Client: What is the target, and where is the site?

Consultant: It is an Enterococcus protein containing a DUF4828 domain. The site combines strands and loops, mostly near the end of the chain. Every structure and outcome here is a computed prediction, not a laboratory measurement.

Client: The target sequence is: MRKKIIYVLFAFIATLAGNKVLQHKKKEATNRQLANYFGTWFFTDDMQKKHTLTITNAYDFSLDQQSLETMLVEATPEKLIVRDQYGFYLIVSSKEMTFYDESADTTYLLYK

The starting binder, a nanobody numbered sequentially along its chain, is: EVQLVESGGGLVQAGGSLRLSCVASGIGASLDLAAWYRQPPGNERDWVATIVDDNTQYADSVKGRFTVSRDNAKNTLYLQMNSLEPEDTATYYCWDGKSKIWGQGTLVTVSS

The first variant has histidine in place of Leu33, serine in place of Trp95 and leucine in place of Lys100. Leu33 packs against target Leu109 and Tyr111, and Trp95 against Leu109. Lys100 forms a salt bridge with target Asp46 and a hydrogen bond to Thr107's backbone. Will the target be bound less tightly?

Consultant: No, more tightly, by prediction, so this becomes the baseline. His33 hydrogen-bonds to target Thr44 and packs on Tyr111, Ser95 makes no lasting contact, and Leu100 lies against target Thr107 and Tyr108. Nonpolar packing may repay the lost salt bridge, but no single swap can take the credit.

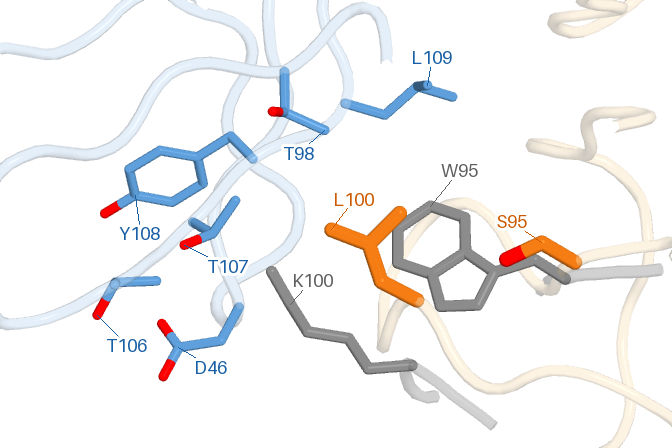
Leucine in place of Lys100 and serine in place of Trp95, near target Asp46, Thr107, Tyr108 and Leu109, with old side chains gray, new ones orange and target residues blue. These views use one predicted model apiece and draw its polar contacts as dashes; some don't hold up in repeat predictions, and the text doesn't count them.

Client: Next come tyrosine in place of His33, phenylalanine in place of Val52 and phenylalanine in place of Gly97. His33 touches target Thr44 and Tyr111, Val52 meets Tyr111, and Gly97 grazes Leu109. Would you expect a looser hold?

Consultant: Yes, the predicted hold is far looser, with no reliable pose. Three larger aromatic side chains may crowd the interface.

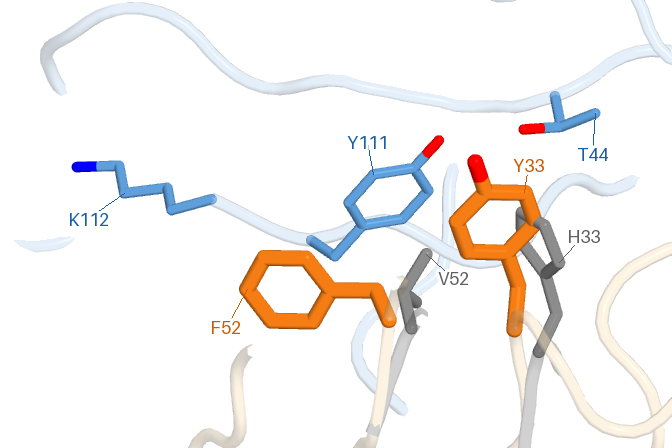
Tyrosine in place of His33 and phenylalanine in place of Val52, near target Thr44 and Tyr111.

Client: Leu100, in CDR3, rests on target Thr107 and Tyr108. Suppose I say histidine in its place impairs recognition. True?

Consultant: True, predicted recognition suffers. His100 keeps no steady contact, suggesting that this patch prefers a nonpolar side chain to a polar ring.

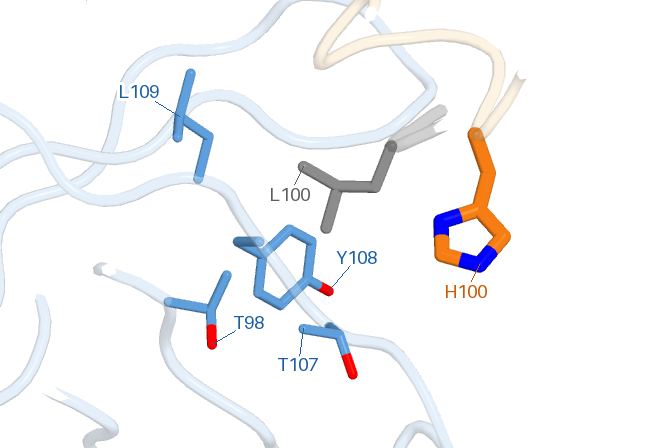
Histidine in place of Leu100, near target Thr107 and Tyr108.

Client: Can leucine in place of His33, the CDR1 residue touching target Thr44 and Tyr111, be regarded as beneficial?

Consultant: Yes, it is predicted to help, and becomes the baseline, with Ser95 and Leu100 retained. The restored leucine gives up the hydrogen bond but packs on both Leu109 and Tyr111. Covering these hydrophobic target residues is probably worth more.

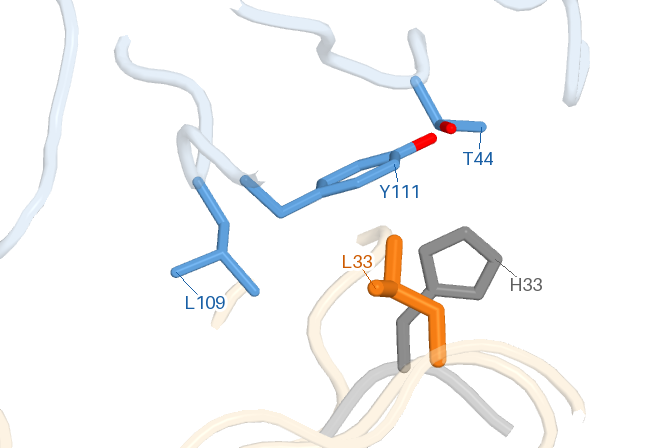
Leucine in place of His33, near target Thr44, Leu109 and Tyr111.

Client: Val52, in CDR2, leans on target Tyr111. Will binding be less tight with proline in its place?

Consultant: Yes, much less tight in the prediction. Pro52 still meets Tyr111, and binder Thr50 gains packing on Leu109, so the contacts don't explain it. Proline may strain the backbone.

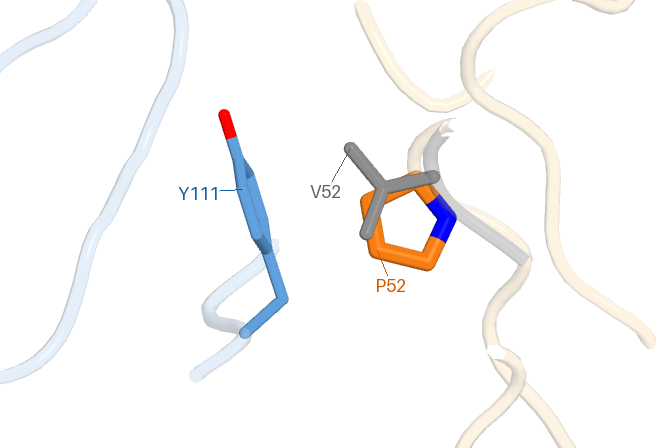
Proline in place of Val52, beside target Tyr111.

Client: Thr50, also in CDR2, just brushes target Leu109 and Tyr111. Would serine in its place loosen the hold?

Consultant: Yes, the modelled hold loosens. Ser50 brushes only Leu109. Threonine's methyl group may fill a small gap or steady the strand.

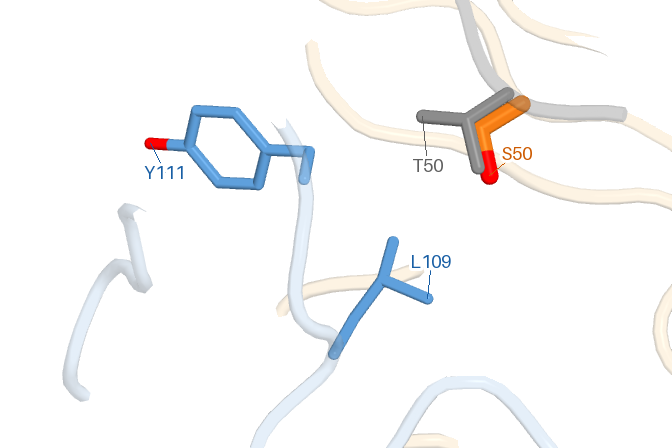
Serine in place of Thr50, near target Leu109 and Tyr111.

Client: Take lysine in place of Leu33, isoleucine in place of Ala35 and alanine in place of Gly97. Leu33 covers target Leu109 and Tyr111, while the others graze Leu109. Is it true that recognition would be impaired?

Consultant: True, and severely so in the prediction, which finds no dependable pose. Either charge or added bulk near Leu109 could be responsible.

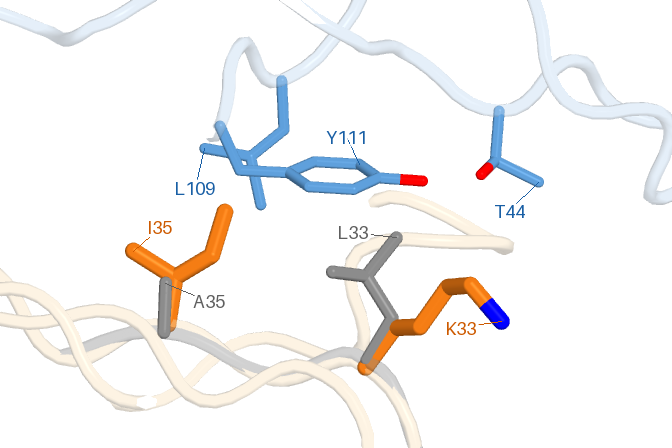
Lysine in place of Leu33 and isoleucine in place of Ala35, laid onto the baseline's pose near target Leu109 and Tyr111.

Client: Consider aspartate in place of Leu33, serine in place of Ala35 and tyrosine in place of Leu100. The first two border target Leu109, and Leu100 meets Thr107 and Tyr108. Is that beneficial?

Consultant: No, it is predicted to be highly detrimental, and no convincing pose emerges. All three add polarity, which may suit these surfaces poorly.

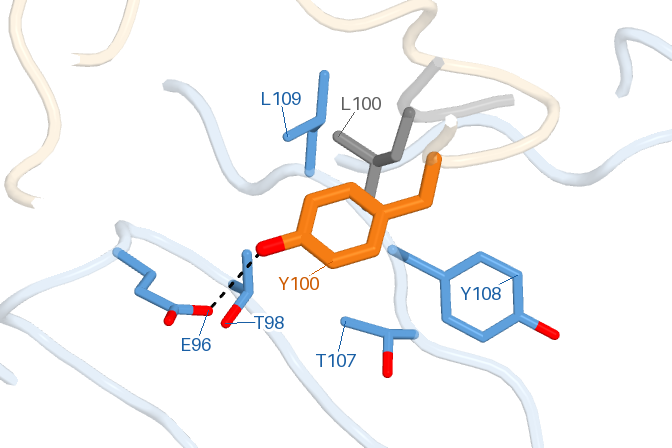
Tyrosine in place of Leu100, near target Thr107, Tyr108 and Leu109.

Client: Now isoleucine in place of Leu33, methionine in place of Gln57 and phenylalanine in place of Leu100. Both leucines pack as before, and Gln57, in CDR2, lies against target Tyr111 and Lys112, hydrogen-bonding to the latter's backbone. Is the target bound less tightly?

Consultant: No, about equally tightly by prediction, so the baseline stays. Ile33 meets target Thr44 instead, Met57 keeps the packing without the hydrogen bond, and Phe100 reaches Thr98, Thr107 and Leu109. Binder Glu44 gains target Lys95, while binder Lys98 leaves target Gln48. Gains and losses may cancel.

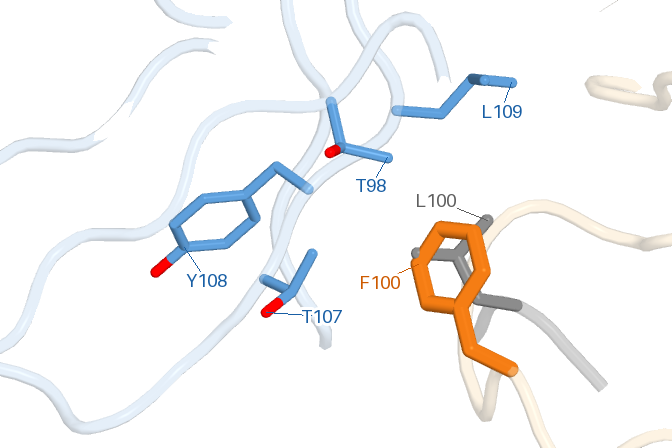
Phenylalanine in place of Leu100, near target Thr98, Thr107 and Leu109.

Client: What about histidine in place of Leu33, valine in place of Thr50 and arginine in place of Gly97? All three old residues touch target Leu109, the last two lightly. Would the hold loosen?

Consultant: Yes, the computed hold loosens, and the pose shifts. His33 meets target Thr44, Val50 packs on target Met97 and Leu109, and Arg97 touches Leu109 and forms a salt bridge with Glu96. However, packing on target Gln48, Thr107 and Lys112 disappears, and the new contacts apparently don't compensate.

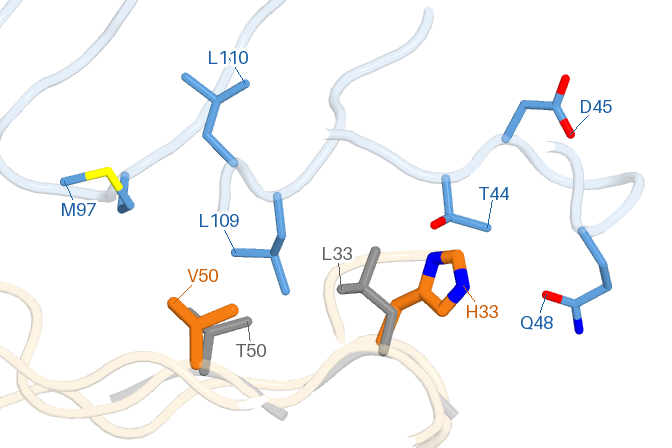
Histidine in place of Leu33 and valine in place of Thr50, with the old binder laid onto the new pose, near target Thr44, Met97 and Leu109.

Client: Ala35 and Gly97 skim target Leu109, and Val52 meets Tyr111. Methionine in place of all three would impair recognition: true?

Consultant: True, predicted recognition falls sharply, with no trustworthy pose. Hydrophobic or not, three long side chains may not fit.

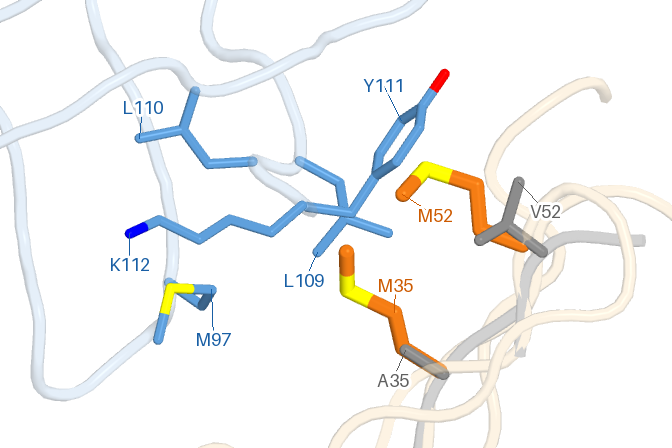
Methionine in place of Val52 and Ala35, laid onto the baseline's pose near target Leu109 and Tyr111.

Client: Try glycine in place of Val52, alanine in place of Gly97 and lysine in place of Leu100. The old residues contact target Tyr111, Leu109, and Thr107 with Tyr108, respectively. Is this beneficial for engagement?

Consultant: No, it is very detrimental in the prediction. Gly52 loses Tyr111, Ala97 packs on Leu109, and Lys100 trades its packing for a hydrogen bond to Thr107's backbone. Binder Asn55 also bonds to target Lys112's backbone. The lost nonpolar packing plausibly outweighs these additions.

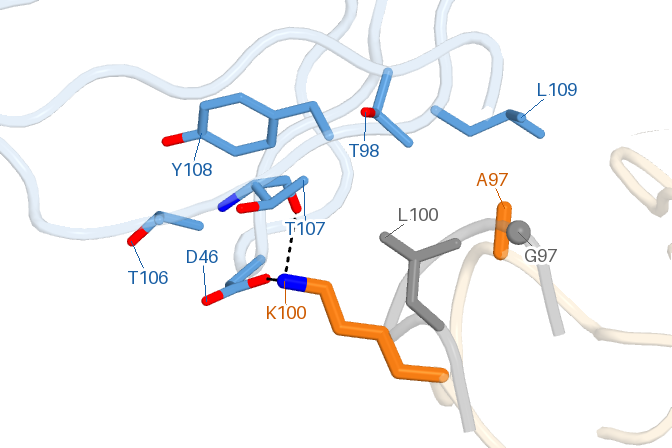
Lysine in place of Leu100 and alanine in place of Gly97, near target Thr107, Tyr108 and Leu109.

Client: With only aspartate in place of Leu33, which covers target Leu109 and Tyr111, will binding be less tight?

Consultant: Yes, far less tight, as modelled. Asp33 scarcely reaches target Thr44 and Leu109, the pose moves, and packing on target Gln48, Lys95 and Tyr108 is lost. A carboxylate is probably costly to bury on this hydrophobic patch.

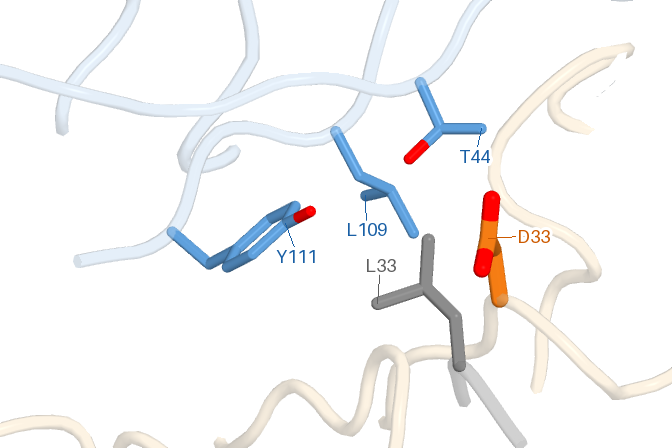
Aspartate in place of Leu33, near target Thr44, Leu109 and Tyr111.

Client: Would methionine in place of Leu100, against target Thr107 and Tyr108, loosen the hold?

Consultant: No, the predicted hold is essentially unchanged, and the baseline keeps leucine. Met100 packs on target Leu109 instead, and binder Lys98 gains target Thr44. Nonpolar character seems to matter more here than exact shape.

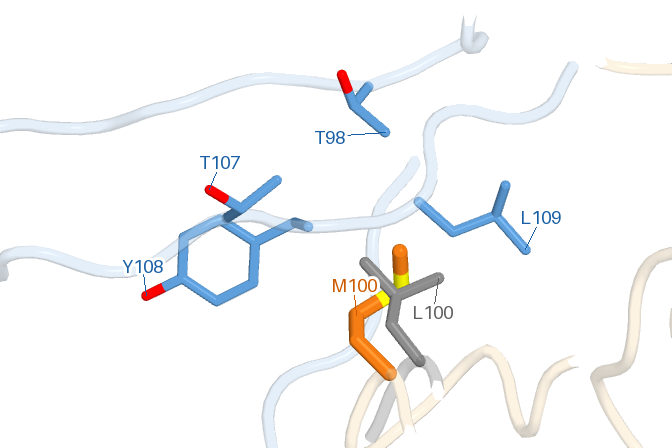
Methionine in place of Leu100, near target Thr107, Tyr108 and Leu109.

Client: Gly97, in CDR3, makes only glancing contact with target Leu109. Is it true that glutamine in its place would impair recognition?

Consultant: True, greatly, by prediction: this swap alone leaves no credible pose. Glycine may allow a close approach or a loop shape that side chains disturb.

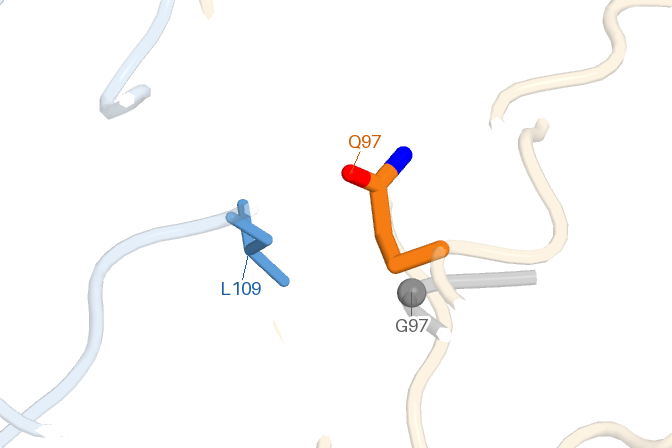
Glutamine in place of Gly97, beside target Leu109.

Client: Can proline in place of Leu33, tyrosine in place of Thr50 and phenylalanine in place of Gly97 be beneficial? Leu33 packs on target Leu109 and Tyr111, Thr50 brushes both, and Gly97 skims Leu109.

Consultant: No, the computed effect is strongly detrimental, and the pose is uncertain. Backbone strain or crowding could each contribute.

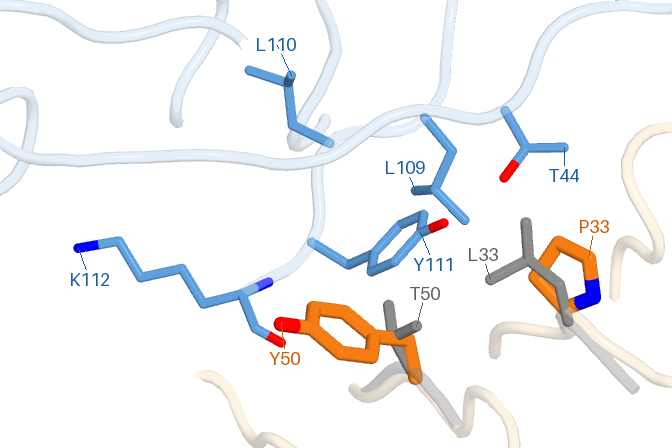
Proline in place of Leu33 and tyrosine in place of Thr50, laid onto the baseline's pose near target Leu109 and Tyr111.

Client: Take alanine in place of Leu33, glycine in place of Asp54 and alanine in place of Gly97. Leu33 and Gly97 border target Leu109, while Asp54, in CDR2, has no stable contact. Will the target be bound less tightly?

Consultant: Yes, much less tightly in the prediction, with no well-defined pose. Losing leucine's packing or glycine's freedom may explain it, though the swaps can't be separated.

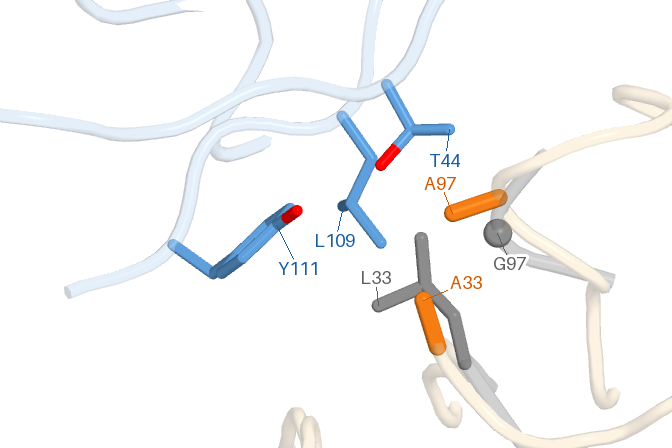
Alanine in place of Leu33 and Gly97, near target Leu109 and Tyr111.

Client: Which design comes out best?

Consultant: The standing baseline: EVQLVESGGGLVQAGGSLRLSCVASGIGASLDLAAWYRQPPGNERDWVATIVDDNTQYADSVKGRFTVSRDNAKNTLYLQMNSLEPEDTATYYCSDGKSLIWGQGTLVTVSS

It differs from the start by serine in place of Trp95 and leucine in place of Lys100, whose shares of the gain are not separated. It is predicted to bind far better, with moderate confidence in the interface.

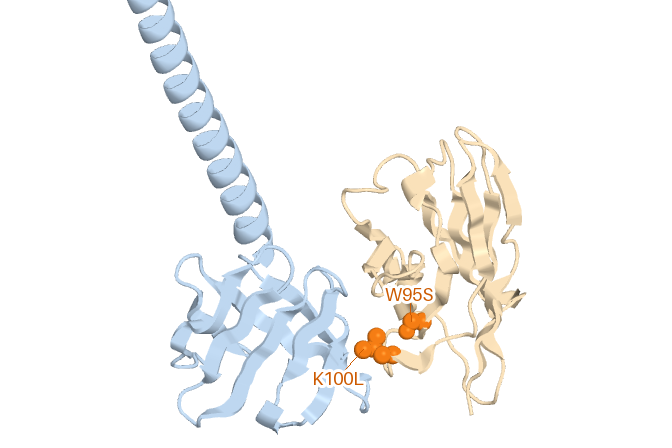
The whole final complex, with the target pale blue, the binder pale orange and the changed side chains, Ser95 and Leu100, as orange spheres.

Client: So what does this target want from a binder?

Consultant: The predictions favor modestly sized nonpolar side chains: Leu33 on target Leu109 and Tyr111, Val52 on Tyr111, and leucine or methionine at binder position 100, around target Thr107 to Leu109. They also favor keeping binder Gly97 and Thr50.

The framework contributes too, though no swap tests it. Binder Tyr37 hydrogen-bonds to target Glu96's backbone, binder Asp46 forms a salt bridge with target Lys95, and binder Trp47 pairs backbones with Lys95 while packing on target Glu96 and Met97. Binder Gln57 holds target Tyr111 and Lys112, and binder Lys98 meets target Gln48.

In the binder, the predictions argue against aspartate at 33, histidine at 33 or 100, proline at 52, and probably any side chain at 97.